User: The target is a UspA domain-containing protein from Thermococci.

Target sequence: MKLLVLIDGSKWSQKAALHAFSIAKRKNAKVILFSVLDRREAKALAFHLSMRSDSLGKIKEFEETIWRETKKSVKEVITTLLELGRREGINCSFKIVEGSAKEEIIKEANSGKYSMVIMGAYGRSGKTRIGSLLEEVVGQIRIPVMIVR

Starting binder: NKLNEIKKFFKESAKEEGRSFEDVAIDIIVKAYRIKKAYYDFESDQNKISVLGLKSYEELEELAKDRKKFKKFLKKLFGL

A model of the two together, with the target as the first chain:
Amino acid sequence: MKLLVLIDGSKWSQKAALHAFSIAKRKNAKVILFSVLDRREAKALAFHLSMRSDSLGKIKEFEETIWRETKKSVKEVITTLLELGRREGINCSFKIVEGSAKEEIIKEANSGKYSMVIMGAYGRSGKTRIGSLLEEVVGQIRIPVMIVR
Amino acid sequence: NKLNEIKKFFKESAKEEGRSFEDVAIDIIVKAYRIKKAYYDFESDQNKISVLGLKSYEELEELAKDRKKFKKFLKKLFGL
């Protein structure tokens, strides 16, 4: 039994991973921490913030900052979760790809390797939204999807 | 000029991604709109959408349903 956990560097994806560890401990399952580094998400957020703050001359600066912080957050979260999984006796590994988050998540989830996808209810941006990720991809995933609040 | 800054960003992004200007612009605009809708439904600054020559976010939502129409709108907006 393998659990696919979607990691975007946020504390909500960490909550999803902790829930997956609880399941893995009960079911003797393997956990795969999966992250897609999608620069287009950084571009969209940079555009949004520059429009919101009337700082259109700074869009590229926002993008570079968001991209750097996203990569850093993902690496930190994965490192922390791997160490915690090791201490708890959980078989945990990770996979990081660069590309379209939508395409890579659907491809990996539907690969036939996994029993369930586990993801957080919110993305990096805040409480009220699972960005385009939930709305665009969950309907195309053919295995059970568990959303952790 | 606000449109020129937006055009520059879309051009650079298209070059970086190896994609057409219109495809990149649509994806960025739609994704940014979804961010606003999810997190900032009651942010009071409704003038932001007018930078793109749109009257309402409903108009943007209708454009998002028809990619051909959206590309035509962008060509007119950016003088392509």

Model: Every structure and binding outcome discussed here comes from computation rather than experiment.

User: Do Ser13→Tyr and Tyr39→His give this binder better affinity than the starting sequence has?

Model: No, far poorer predicted affinity. The binder's Ser13, in helix 1, hydrogen-bonds to the target's Lys43, while Tyr39, in helix 2, rests against target Ser125. The variant cannot be placed reliably on the target. A large ring at position 13 may crowd Lys43, but either change could be responsible.

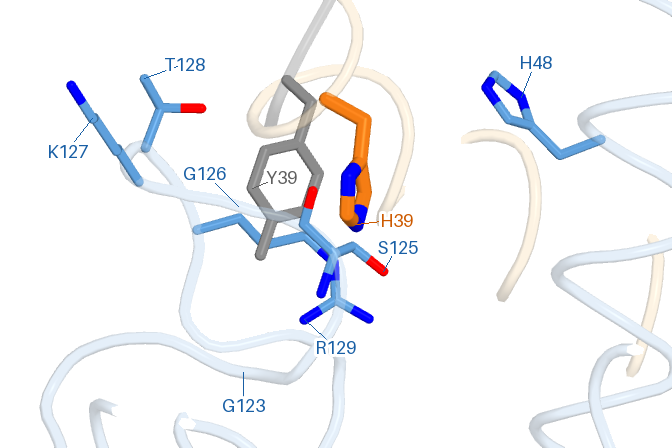
Tyr39→His is overlaid on the earlier pose near target His48, Ser125 and Lys127, with the old side chain gray, the new one orange and target residues blue. These views use one predicted model apiece and draw its polar contacts as dashes; some don't hold up in repeat predictions, and the text doesn't count them.

User: In what direction, if any, would Glu17→Tyr with Ile28→Ser move binding?

Model: Sharply downward, in the prediction. In the parent sequence, Glu17 lies against target Arg40 and Lys43, and Ile28 against target Lys43 and Phe47. No dependable arrangement emerges for the variant. Serine plausibly removes nonpolar cover from Phe47, though the tyrosine may also contribute.

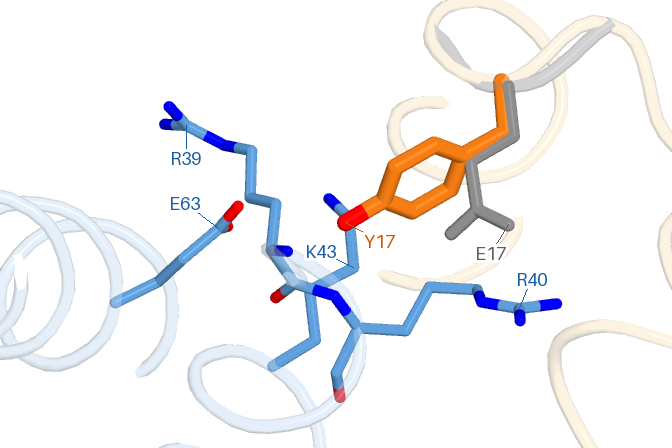
Glu17→Tyr is overlaid on the earlier pose beside target Arg39, Arg40, Lys43 and Glu63.

User: Would Ile28→Arg alone be considered an affinity-maturing change?

Model: No, it erodes predicted affinity. The isoleucine in helix 2 meets target Lys43 and Phe47, whereas arginine leaves the docking uncertain. The likely problem is a long, positive side chain next to a lysine, where compact hydrocarbon fits well.

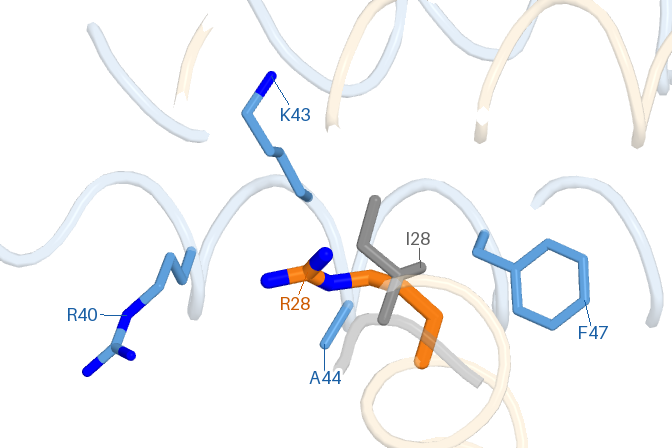
Ile28→Arg is shown with target Arg40, Lys43, Ala44 and Phe47.

User: Is the variant with Ala38→Ile and Glu43→Lys predicted to be the better binder?

Model: No, it is predicted comparable, so the parent sequence stays. Binder Ala38 only grazes target Thr128 and Arg129, and isoleucine merely brushes target Lys127. The binder's loop position 43 makes no lasting contact with either charge. A salt bridge from binder Arg34 to target Glu136 disappears, apparently at little net cost.

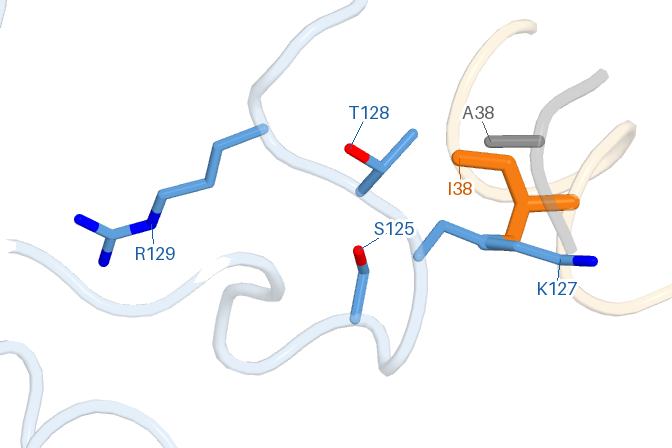
Ala38→Ile is shown near target Ser125, Lys127, Thr128 and Arg129.

User: Would a variant with Glu5→Trp and Ser13→Val bind more weakly than the parent sequence, or more strongly?

Model: More weakly, the prediction suggests. Binder Glu5 sits against target Leu56 and Gly57, and Ser13 hydrogen-bonds to target Lys43. Valine has no hydroxyl for that bond, which may explain the decline, but the variant's placement is uncertain and the tryptophan's share is unknown.

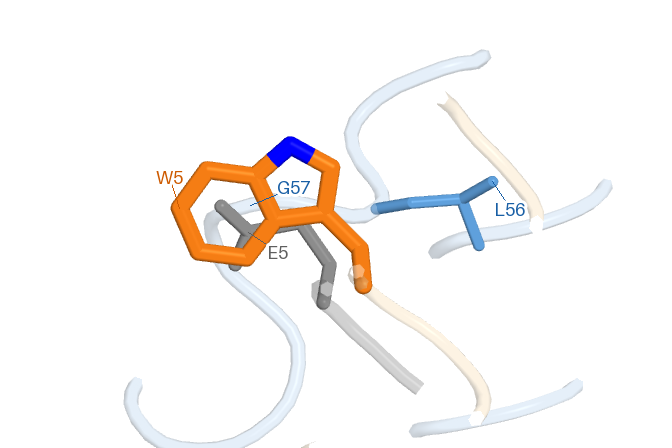
Glu5→Trp appears beside target Leu56 and Gly57.

User: Could Lys31→Ser with Ala32→Val cost the binder some of its grip?

Model: Yes, the modelled grip loosens. In helix 2, Lys31 leans on target Glu41 and Ala44, and Ala32 nestles against target Phe47 and His48. The new contacts cannot be read with confidence. Serine may be too short to reach, or valine too bulky for the alanine's space.

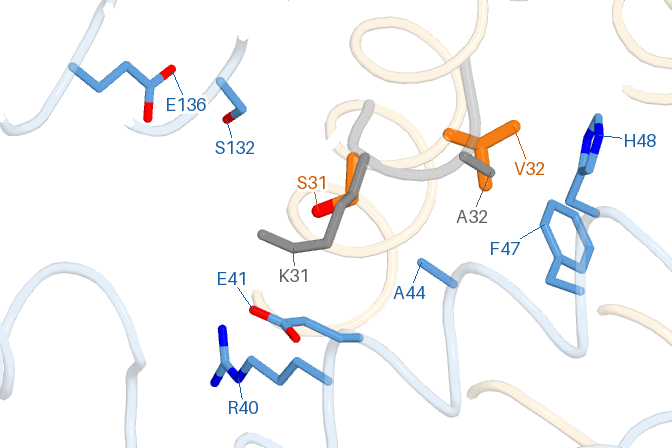
Lys31→Ser and Ala32→Val appear with target Glu41, Ala44, Phe47 and His48.

User: Do Ile28→Phe and Tyr39→Trp give better affinity than the parent sequence has?

Model: No, much poorer computed affinity. Both changes enlarge side chains already touching the target, at Lys43 and Phe47 for binder position 28 and at Ser125 for position 39, and no trustworthy complex results. Crowding is plausible. With the serine and arginine rounds, this suggests keeping Ile28, although only arginine is tested alone.

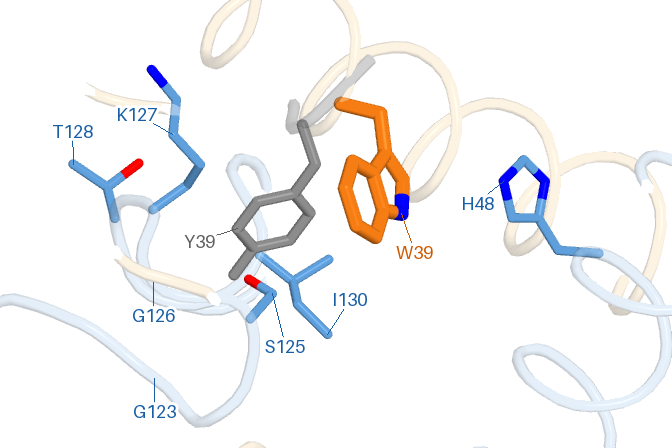
Tyr39→Trp is drawn near target His48, Ser125 and Lys127.

User: Which way, if any, would Phe9→Tyr with Lys31→Trp move binding?

Model: Upward, as predicted here, and this becomes the parent sequence. Binder Tyr9 keeps the phenylalanine's contacts with target Lys43 and Ile59, adds Lys60, and hydrogen-bonds to target Glu63, as its new hydroxyl allows. Binder Trp31 retains target Glu41 and Ala44 while its broad ring also reaches Arg40. Both look useful, but the credit cannot be divided.

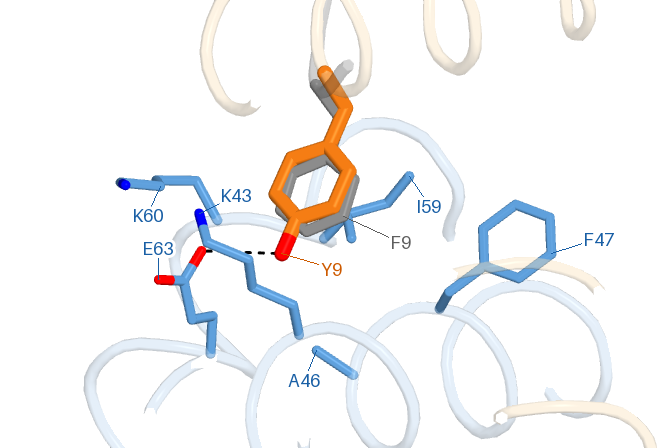
Phe9→Tyr is shown among target Lys43, Ile59, Lys60 and Glu63.

User: Would Tyr9→Glu count as an affinity-maturing change?

Model: No, it severely erodes predicted affinity. The ring lying against target Lys43, Ile59 and Lys60 is gone, and the binder has no well-defined placement. Despite the nearby lysines, glutamate probably offers too little nonpolar surface, and it may repel target Glu63, the tyrosine's hydrogen-bond partner.

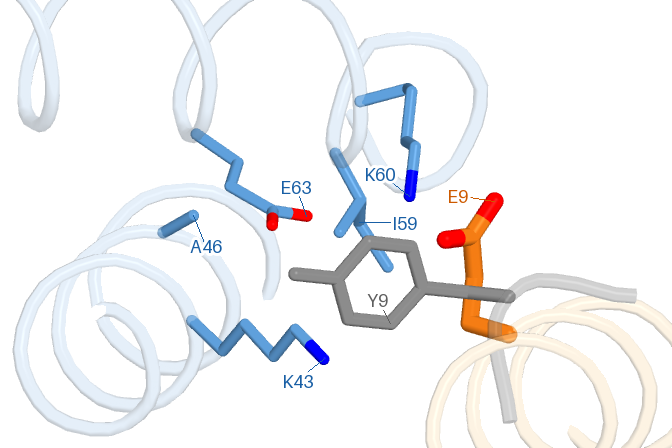
Tyr9→Glu is shown among target Lys43, Ile59, Lys60 and Glu63.

User: Is the variant with Glu5→Leu and Asn47→Ser predicted to be the better binder?

Model: Yes, predicted better, and both changes carry forward. Binder Leu5 touches target Leu56 and Gly57 just as glutamate does, but a hydrocarbon side chain presumably suits that nonpolar patch better. Binder position 47, in helix 3, has no persistent target contact before or after, though an indirect contribution remains possible.

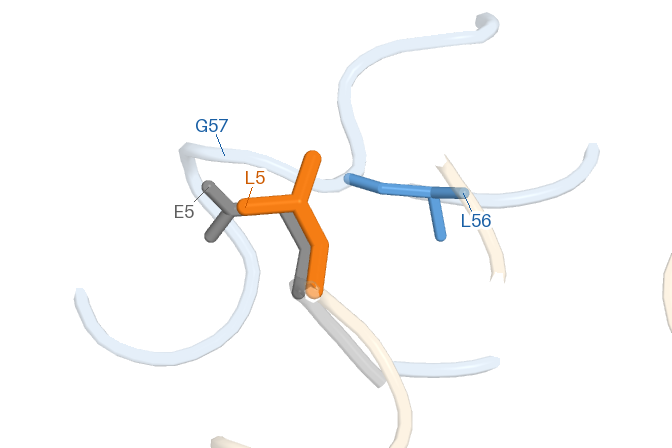
Glu5→Leu appears beside target Leu56 and Gly57.

User: Would Phe10→Gln with Ile35→Met make binding weaker or stronger?

Model: Far weaker, by the prediction. Binder Phe10 meets target Phe47, and Ile35 fits against target Ala44, Leu45 and His48. The variant yields no reliable bound structure. Polar glutamine gives up an aromatic pairing, and flexible methionine may fit less snugly than isoleucine; either could account for the loss.

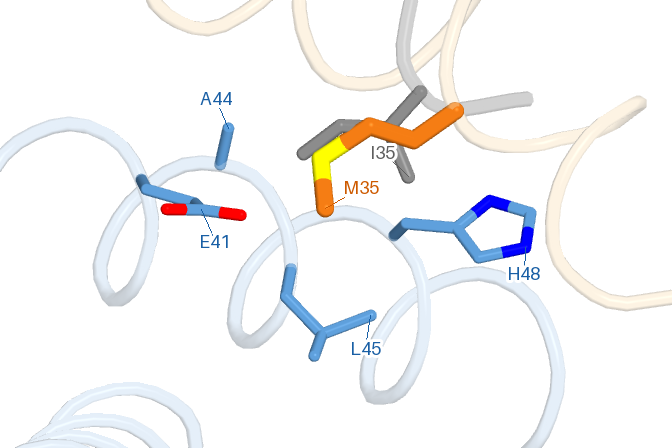
Ile35→Met is drawn with target Glu41, Ala44, Leu45 and His48.

User: Could Ile35→Val with Leu52→Phe cost the binder some grip?

Model: Yes, the computed grip loosens. The shorter Val35 loses target Ala44 and His48 and only skims Leu45. In helix 3, Phe52 settles against target Phe47, which leucine hardly reaches, but binder Ile29 loses its contact with that ring, and Leu5 parts from target Gly57. The new contact apparently cannot repay these losses.

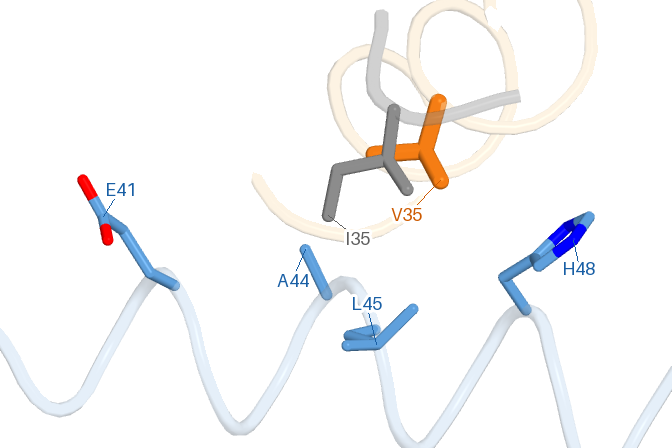
Ile35→Val is drawn with target Glu41, Ala44, Leu45 and His48.

User: Does Glu16→Asp give better affinity than the parent sequence has?

Model: No, about equal predicted affinity, so Glu16 stays. This helix 1 glutamate forms salt bridges with target Lys43 and Lys60 but sits near the like charge of target Glu63. The shorter aspartate keeps only the Lys60 bridge and escapes Glu63, so the loss and the relief may cancel.

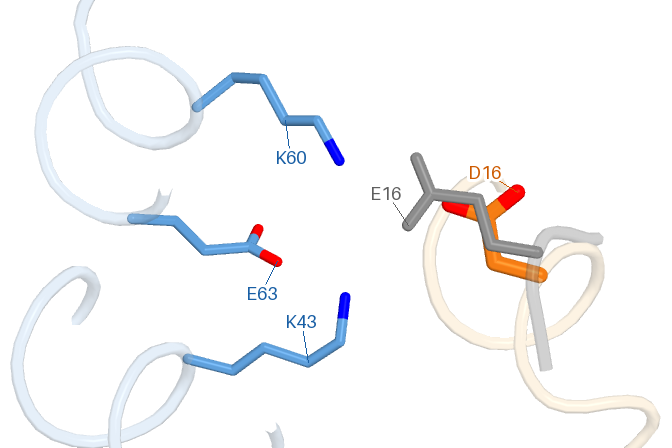
Glu16→Asp is shown with target Lys43, Lys60 and Glu63.

User: In what direction, if any, would Lys36→Glu move binding?

Model: Upward in the prediction, making this the parent sequence. Binder position 36, in helix 2, still rests on target His48, and now forms a salt bridge with target Arg52. Offering that arginine an opposite charge probably explains the gain, even though binder Ala32 loses a contact with target Ala44.

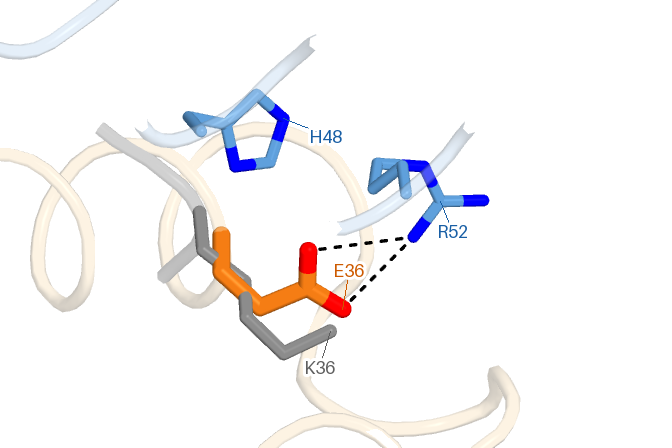
Lys36→Glu appears beside target His48 and Arg52.

User: Would Tyr39→Gln be considered affinity-maturing?

Model: No, predicted affinity stays flat, and the tyrosine is kept. Binder Tyr39 touches target Ser125, while glutamine touches Lys127 in the same loop. An aromatic ring seems unnecessary here, which hints, without proof, that the partner changes matter in the earlier histidine and tryptophan rounds at this position.

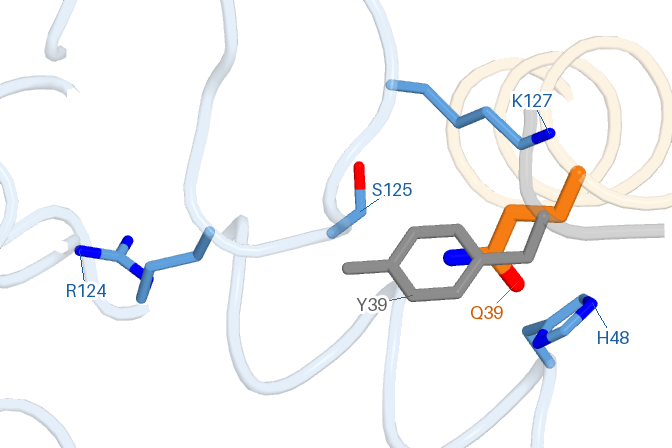
Tyr39→Gln is drawn near target His48, Arg124, Ser125 and Lys127.

User: Is the variant with Lys2→Arg and Leu5→Tyr predicted to be the better binder?

Model: No, predicted comparable, and neither change is kept. Binder Arg2 reproduces the lysine's salt bridge with target Asp54 and its contact with Leu56. Binder Tyr5 touches target Leu56 and Gly57, whereas Leu5 in the current parent sequence touches only Leu56. The replacements seem to do much the same jobs.

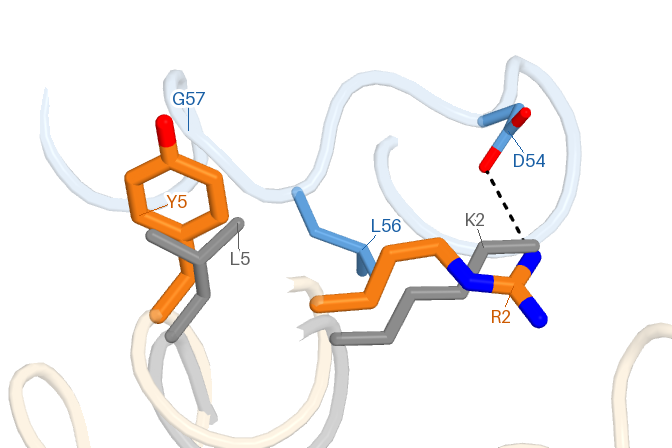
Lys2→Arg and Leu5→Tyr appear with target Asp54, Leu56 and Gly57.

User: Which design comes out best overall?

Model: The one carrying Glu5→Leu, Phe9→Tyr, Lys31→Trp, Lys36→Glu and Asn47→Ser, which is predicted to bind far better than the start.

Final binder: NKLNLIKKYFKESAKEEGRSFEDVAIDIIVWAYRIEKAYYDFESDQSKISVLGLKSYEELEELAKDRKKFKKFLKKLFGL

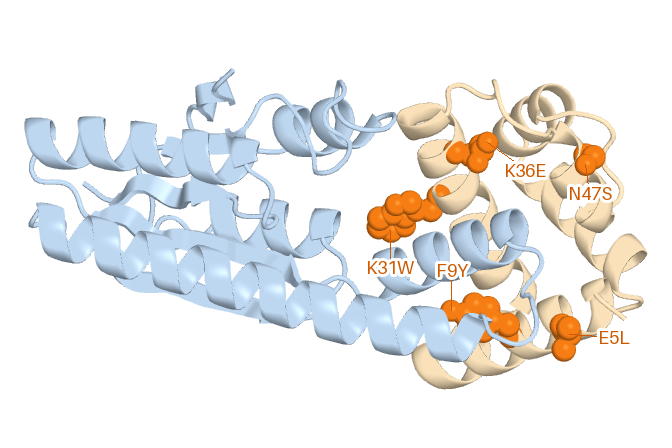
The whole final complex is shown with the target pale blue, the binder pale orange and the side chains that differ from the start as orange spheres.

User: What does this target want from a binder?

Model: The predictions favor a closely fitted nonpolar face against the target helix bearing Lys43, Ala44, Leu45, Phe47 and His48. The binder supplies it with Ile6, Phe10, Ile28, Ile29, a small Ala32 and Ile35. Around that core, they favor tyrosine at binder position 9, pairing a ring with a hydrogen bond to target Glu63, tryptophan at 31 reaching target Arg40, and leucine or tyrosine at 5 against target Leu56, though those gains come from paired changes.

At the edges, they favor complementary polar groups: an acid at binder position 36 for target Arg52, an acid at 16 for target Lys60, a base at 2 for target Asp54, and probably a small serine at 13 for target Lys43. Binder positions 38, 39 and 43 tolerate some variation without predicted benefit.

The predictions argue most directly against glutamate at binder position 9 and arginine at 28. With less certainty, because the changes come in pairs, they also disfavor enlarging Ser13 or Ala32, making Phe10 polar, and reshaping Ile28 or Ile35.